The target is a CYTH domain-containing protein from Rhodoblastus, and the sequence shown may be a single domain of it. The binding site lies near its C-terminus, on helices and adjoining loops that present leucines, alanines, a phenylalanine and several charged side chains. Nothing here rests on measurement: every structure and every effect on binding is a computed prediction.

Target sequence: MNVEIERKFLLRTNDWRAEVVDVERYRDGLIAETGCGKVRVRLADSFASLTVKSPATGLARHEFEYPISRSDAELMLTTMCGDMVAQKLRHRVIHEGFEWTVDVYEKRLAGIALAEIELDHEDQHIPLPPWVGAEVTGDARFHKRNMMRLSLASAAPLTVEDLLGLAFLAHA

Starting binder, a 79-residue minibinder: QTPLSFALEAFNEMMEEILDSGDYNYSRDDMEKYMDDKLDEAYGDDDDDDSFSSFDFFGFNFDAFLDFAQDMLSDFLNQ

Computed backbone of the complex, before any changes:
Amino acid sequence: MNVEIERKFLLRTNDWRAEVVDVERYRDGLIAETGCGKVRVRLADSFASLTVKSPATGLARHEFEYPISRSDAELMLTTMCGDMVAQKLRHRVIHEGFEWTVDVYEKRLAGIALAEIELDHEDQHIPLPPWVGAEVTGDARFHKRNMMRLSLASAAPLTVEDLLGLAFLAHA
Amino acid sequence: QTPLSFALEAFNEMMEEILDSGDYNYSRDDMEKYMDDKLDEAYGDDDDDDSFSSFDFFGFNFDAFLDFAQDMLSDFLNQ
Repeated sequence: MNVEIERKFLLRTNDWRAEVVDVERYRDGLIAETGCGKVRVRLADSFASLTVKSPATGLARHEFEYPISRSDAELMLTTMCGDMVAQKLRHRVIHEGFEWTVDVYEKRLAGIALAEIELDHEDQHIPLPPWVGAEVTGDARFHKRNMMRLSLASAAPLTVEDLLGLAFLAHA
Repeated sequence: QTPLSFALEAFNEMMEEILDSGDYNYSRDDMEKYMDDKLDEAYGDDDDDDSFSSFDFFGFNFDAFLDFAQDMLSDFLNQ
């Protein structure tokens, strides 16, 4: 499947932790980006991949994901991404039969957590768990690249409140 | 007020001015000067004979912030 359709949310509470069924650590590195797409390497406990993504149109984007060796992924992460490497714990959460991911960021993005759900189609109705907060789908303030860039500016941890303070993007 | 929150406020003001003026050819050097002027207004810094990075807040990296600002403006203009 070359199309990814997803919605992204802030967390209202930590009650999602009771519904976690799996946790895996990811290291994601940005290798290259143009106005037309980006190339990312991901190294996880159980796999490694190279991903090419288009910009989103609505909820959807093209996504091409290719398995690669762990040794290649490690080399790409250490030599081809510079400071643009994010680390997170990805929690798989099952709520009313729907699979969510809750990503809890580590290192420079510690304190940031986001919930995501992949849809079968853009019109799909999903029941929102009570622990889900405001929807931030397509909100550039919560794109990983932008959060990583901003995190490099300050030794102090970046907070969700800092990102919400970027009001000019809310008008776009 | 933290250095980051100050910088984010200044960035919001800069973006509002860009949008109001319609001057979308705002360069990284323009952003640097805007931020430098804001720091001078708020803190009355020393003579400006150093590079931009010499206007450091404790624990704040202005070059990294300008990279962020440039990327955010680029994302906005390419929408």

The binder engages mainly through helices 1 and 4. On helix 1, Leu4, Leu8, Phe11 and Met15 cover a patch that includes target Leu150, Leu166 and Phe168. On helix 4, Ala64, Phe65 and Phe68 lie around target Leu150 and Ala153, while Asp71 and Asp75 pair with target Arg149 and Arg145. Each round makes replacements in the best binder so far, called the incumbent, and compares the variant with it.

## Round 1: Glu13Asp

Variant Glu13Asp is predicted to preserve affinity, and the starting design remains the incumbent. The replacement shortens an acidic side chain on helix 1 while keeping its charge. Neither residue holds a lasting contact with the target, which probably explains the indifference.

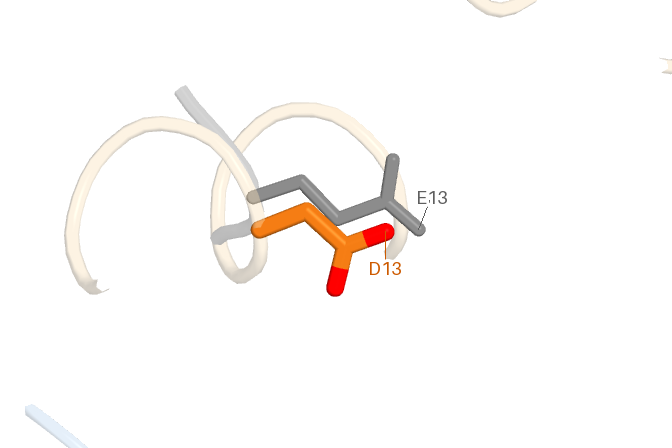
Glu13Asp, with no target residue near enough to draw; close-ups show the old side chain in gray, the new one in orange and target residues in blue. In every panel, a dashed line is a polar contact in that particular model; only those that persist from model to model count as bonds in the text.

## Round 2: Tyr24Phe and Phe52Leu

With Tyr24Phe and Phe52Leu on the binder, predicted binding goes up, and this variant becomes the incumbent. Loop position 24 loses a hydroxyl, and position 52 in helix 3 trades a ring for an aliphatic chain. Neither engages the target before or after, so the contacts do not explain the gain, and neither replacement can be credited alone.

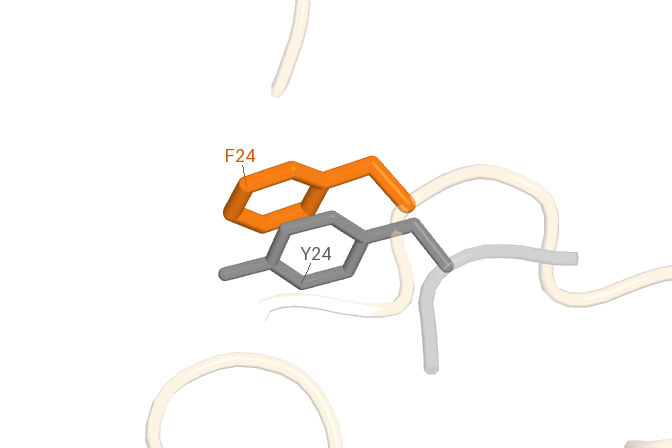
Tyr24Phe, with no target residue close enough to show.

## Round 3: Leu4Tyr and Gln79Tyr

Incorporating Leu4Tyr and Gln79Tyr is expected to reduce affinity, so both are dropped. Tyr4 keeps the leucine's contacts with target Leu150 and Ser154, reaches Leu158 and Asp162, and hydrogen-bonds to the backbone of Ala156. At the binder's C-terminus, Tyr79 loses the glutamine's faint contacts, and elsewhere binder Phe65 leaves target Ala153. The cause is unresolved, but added contacts evidently do not guarantee a better design.

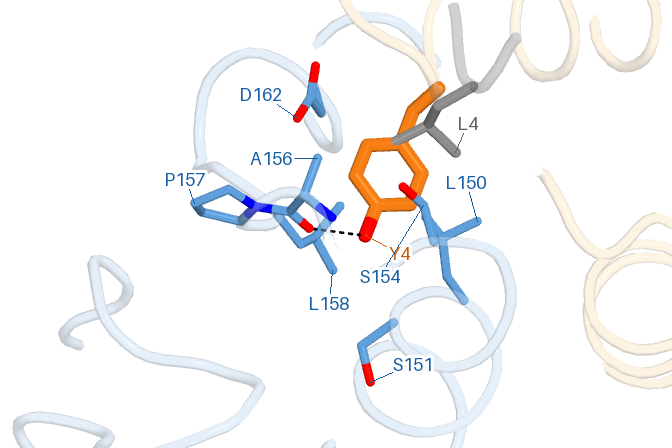
Leu4Tyr among target residues including Leu150, Ser154, Ala156, Leu158 and Asp162.

## Round 4: Asp71Glu

What Asp71Glu produces in the model is tighter binding, and it joins the incumbent. On helix 4, the aspartate forms salt bridges with target Arg145 and Arg149. Glutamate keeps only the bridge to Arg149 but rests against both side chains, suggesting that its extra methylene fits along the arginines' aliphatic stems. Binder Asn12 also gains a hydrogen bond to the backbone of target Ala167.

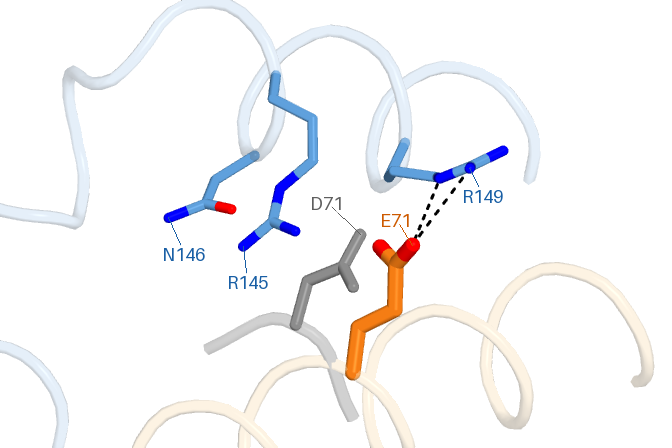
Asp71Glu beside target Arg145, Asn146 and Arg149.

## Round 5: Phe65Trp

Variant Phe65Trp is computed to leave affinity about the same and is not kept. Phe65, on helix 4, sits against target Leu150 and Ala153, whereas tryptophan only grazes Ala153. New contacts from helix 1, including binder Phe11 with target Phe168, may offset the loss.

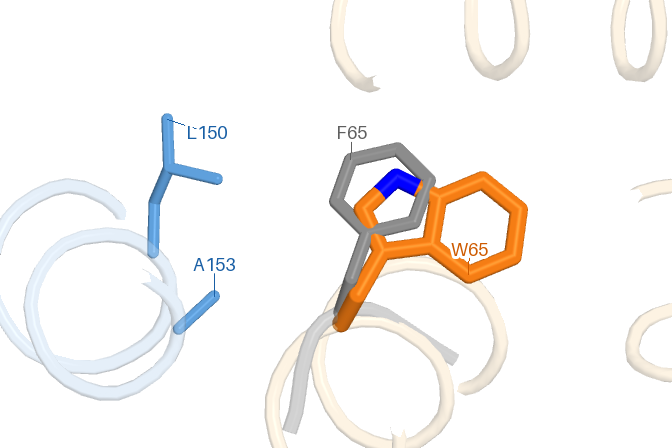
Phe65Trp next to target Leu150 and Ala153.

## Round 6: Leu4Tyr and Phe68Glu

With Leu4Tyr and Phe68Glu, predicted binding falls sharply, and the incumbent stands. The variant cannot be placed reliably on the target, so its contacts are unknown. In the incumbent, Leu4 meets target Leu150 and Asp162, and Phe68 nestles among Asn146, Arg149, Leu150 and Leu166. Putting a charge between those leucines is plausibly costly, although Tyr4, also present in the weaker round 3 variant, may contribute.

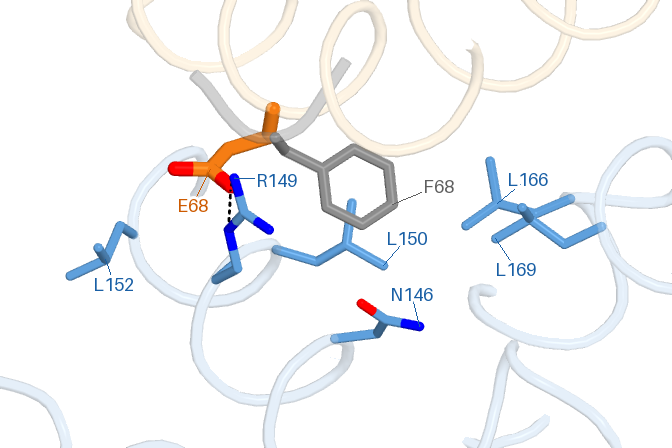
Phe68Glu with target residues including Asn146, Arg149, Leu150 and Leu166.

## Round 7: Phe65Ile and Phe68Val

Incorporating Phe65Ile and Phe68Val is predicted to reduce affinity greatly, and neither is retained. Again no trustworthy binding arrangement emerges. The two original rings both cover target Leu150. Smaller, β-branched side chains probably leave that surface poorly filled, and they are also less suited to a helix. Their separate effects are unknown.

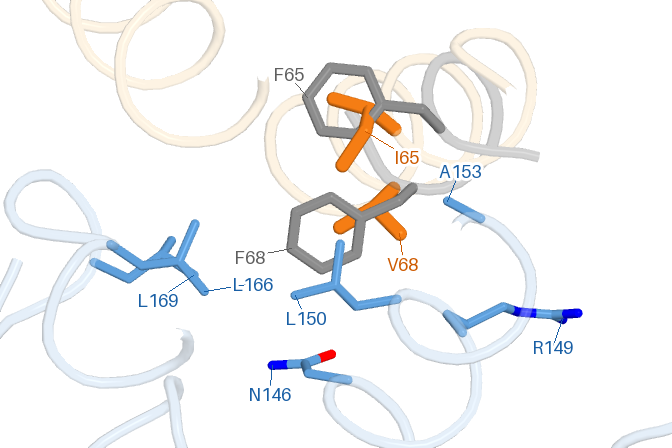
Phe68Val and Phe65Ile laid onto the earlier design's pose, near target Asn146, Arg149, Leu150, Ala153 and Leu166.

## Round 8: Met15His and Ala64Asp

What Met15His and Ala64Asp produce is much weaker predicted binding, so the incumbent is unchanged. His15 still touches target Phe168, and Asp64 still touches Leu152 and Ala153, but both bring polar groups to nonpolar partners. Stripping water from a carboxylate with no compensating charge is a likely penalty. Binder Asn12 also loses its hydrogen bond to the backbone of target Phe168. Either replacement, or both, could be responsible.

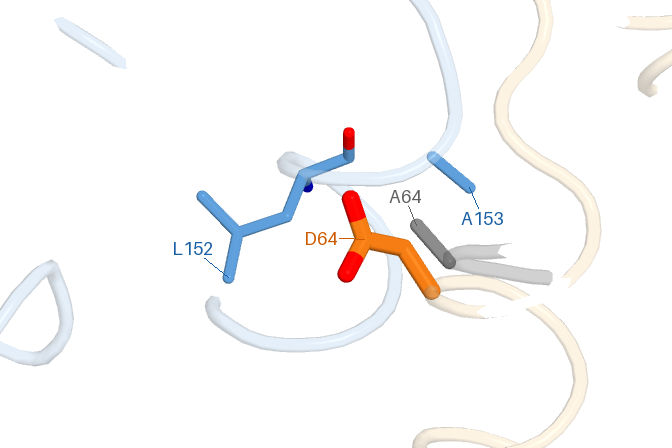
Ala64Asp against target Leu152 and Ala153.

## Round 9: Leu8Ile and Glu71Met

The variant with Leu8Ile and Glu71Met is predicted to enhance affinity and becomes the incumbent. Ile8 keeps the contacts with target Asp162 and Leu166, exchanging Leu150 for Gly165. Met71 gives up the salt bridge to target Arg149 but lies along Arg145, Asn146 and Arg149. The gain cannot be apportioned, yet a negative charge at position 71 is clearly dispensable here. Together with round 4, this suggests that reach along the arginine stems matters more.

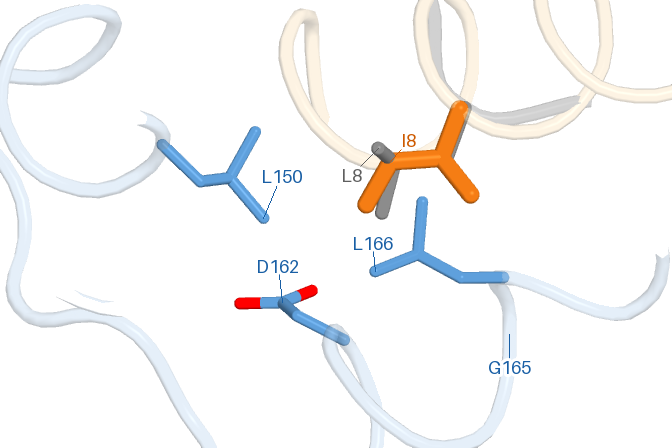
Leu8Ile among target Leu150, Asp162, Gly165 and Leu166.

## Round 10: Ile8Trp

With Ile8Trp on the binder, modelled binding drops steeply, and isoleucine stays. Tryptophan keeps target Leu166 and reaches Leu150 and Leu158, but leaves Asp162 and Gly165. Nearby, binder Leu4 loses target Leu150 and Ser154. The indole is probably too bulky for a space that accepts leucine or isoleucine, and so disturbs the seating of helix 1.

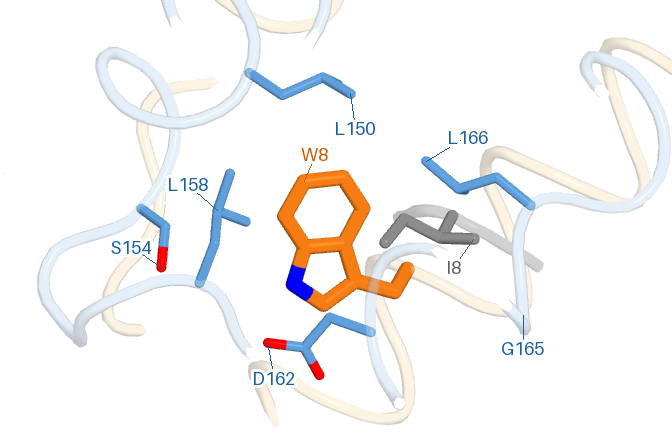
Ile8Trp with target residues including Leu150, Leu158, Asp162, Gly165 and Leu166.

## Round 11: Glu16Arg and Phe65Leu

Incorporating Glu16Arg and Phe65Leu is expected to lower affinity, and both are set aside. Glu16, on helix 1, rests against target Phe168, which arginine merely brushes. Leu65 likewise makes only faint contact with target Leu150 and Ala153. Either loosening could matter, although tryptophan also lost contact at position 65 with no clear penalty.

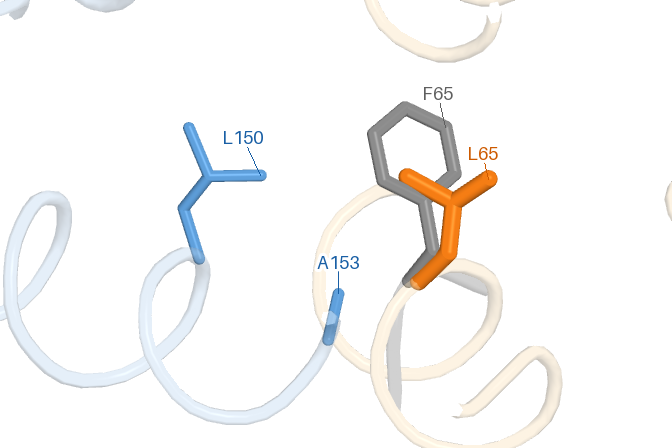
Phe65Leu beside target Leu150 and Ala153.

## Round 12: Lys33Gln and Asp49Glu

What Lys33Gln and Asp49Glu produce is essentially unaltered predicted binding, and the incumbent stays. Position 33 in helix 2 and position 49 in a loop remain polar, and neither engages the target in either form.

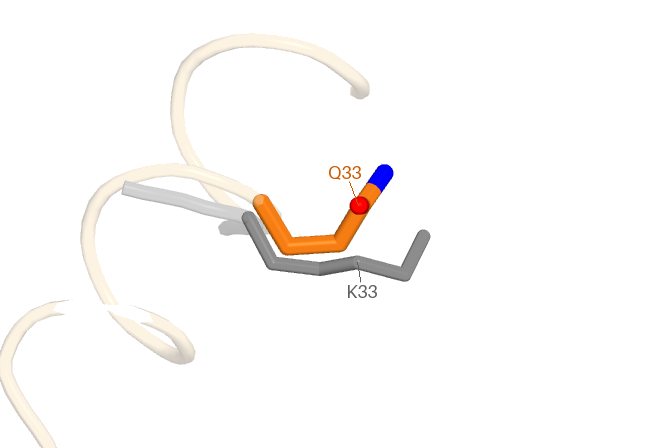
Lys33Gln, with no target residue in drawing range.

## Round 13: Phe11Val and Phe60Ile

The variant with Phe11Val and Phe60Ile is predicted to lower affinity and is not adopted. Phe11 spans target Leu166 and Leu169, while valine, apparently too short, holds neither. In the loop before helix 4, position 60 shifts from target Ala153 to Ser154. The lost hydrophobic contact at position 11 is a plausible cause, though it is not tested alone.

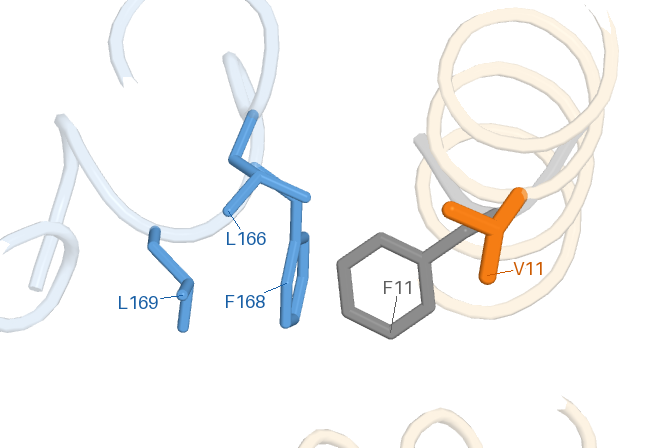
Phe11Val near target Leu166, Phe168 and Leu169.

## Round 14: Glu32Lys and Gln70Arg

With Glu32Lys and Gln70Arg, computed binding is about flat, so neither is carried forward. Both make the binder more positive, on helices 2 and 4 respectively, but neither position has a steady target partner before or after.

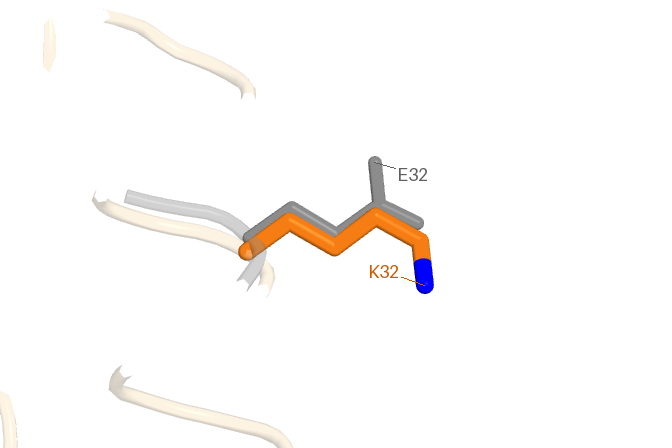
Glu32Lys, with no target residue close enough to appear.

## Round 15: Met35Ile and Tyr43His

Incorporating Met35Ile and Tyr43His is not expected to alter affinity appreciably, and the incumbent is retained. Both positions lie on helix 2, out of contact with the target. Binder Leu4 and Phe11 lose some contacts without evident cost.

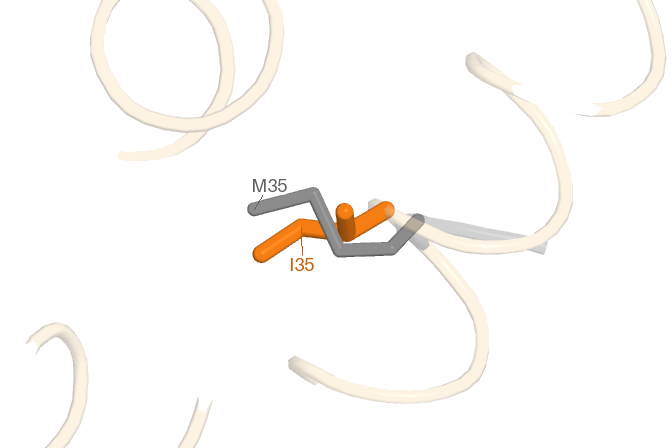
Met35Ile, with no target residue near enough to draw.

## Round 16: Leu4Met and Asp67Gln

What Leu4Met and Asp67Gln produce in the model is much the same binding, so they are not kept. Met4 preserves the contacts with target Leu150 and Asp162 and trades Ser154 for Leu158, as might suit a flexible side chain of similar size. On helix 4, Gln67 just reaches target Arg149, where the aspartate had no steady contact.

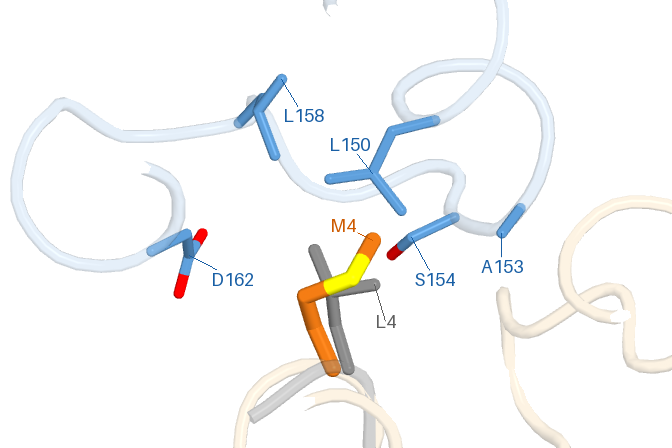
Leu4Met among target Leu150, Ala153, Ser154, Leu158 and Asp162.

## The resulting design

The best design overall is the round 9 variant, which carries Leu8Ile, Tyr24Phe, Phe52Leu and Asp71Met, the last by way of glutamate. It is predicted to bind far better than the starting design, and its interface is modelled with confidence.

Final binder: QTPLSFAIEAFNEMMEEILDSGDFNYSRDDMEKYMDDKLDEAYGDDDDDDSLSSFDFFGFNFDAFLDFAQMMLSDFLNQ

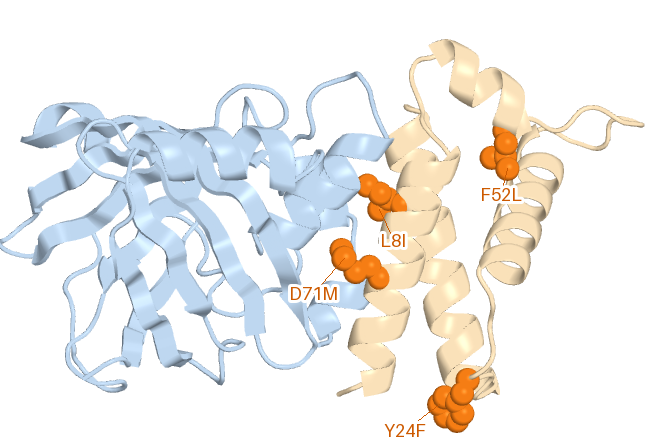
The final complex, with the target in pale blue, the binder in pale orange and side chains that differ from the start as orange spheres.

## What this target wants

The predictions favor a closely fitted hydrophobic face on binder helices 1 and 4. On helix 1, they favor leucine or methionine at position 4 against target Leu150, a medium aliphatic residue such as isoleucine at 8 against Gly165 and Leu166, phenylalanine at 11 over Leu166 and Leu169, and methionine at 15 beside Phe168. On helix 4, they favor alanine at 64 against target Leu152 and Ala153, aromatic rings at 65 and 68 around Leu150, and a long side chain at 71, charged or not, along Arg145 and Arg149.

Polar contacts complete the modelled interface, although no round replaces the residues that make them. Binder Asn12 hydrogen-bonds to the backbone of target Gly165, Ala167 and Phe168. Binder Gly59 and Asn61 make backbone hydrogen bonds with target Ala155 and Ala153, and binder Asp75 pairs with target Arg145.

The clearest thing to avoid is tryptophan at binder position 8. On the less certain evidence of paired replacements, the predictions also disfavor tyrosine at 4, histidine at 15, acidic residues at 64 and 68, and smaller aliphatic substitutes for the rings at 11, 65 and 68.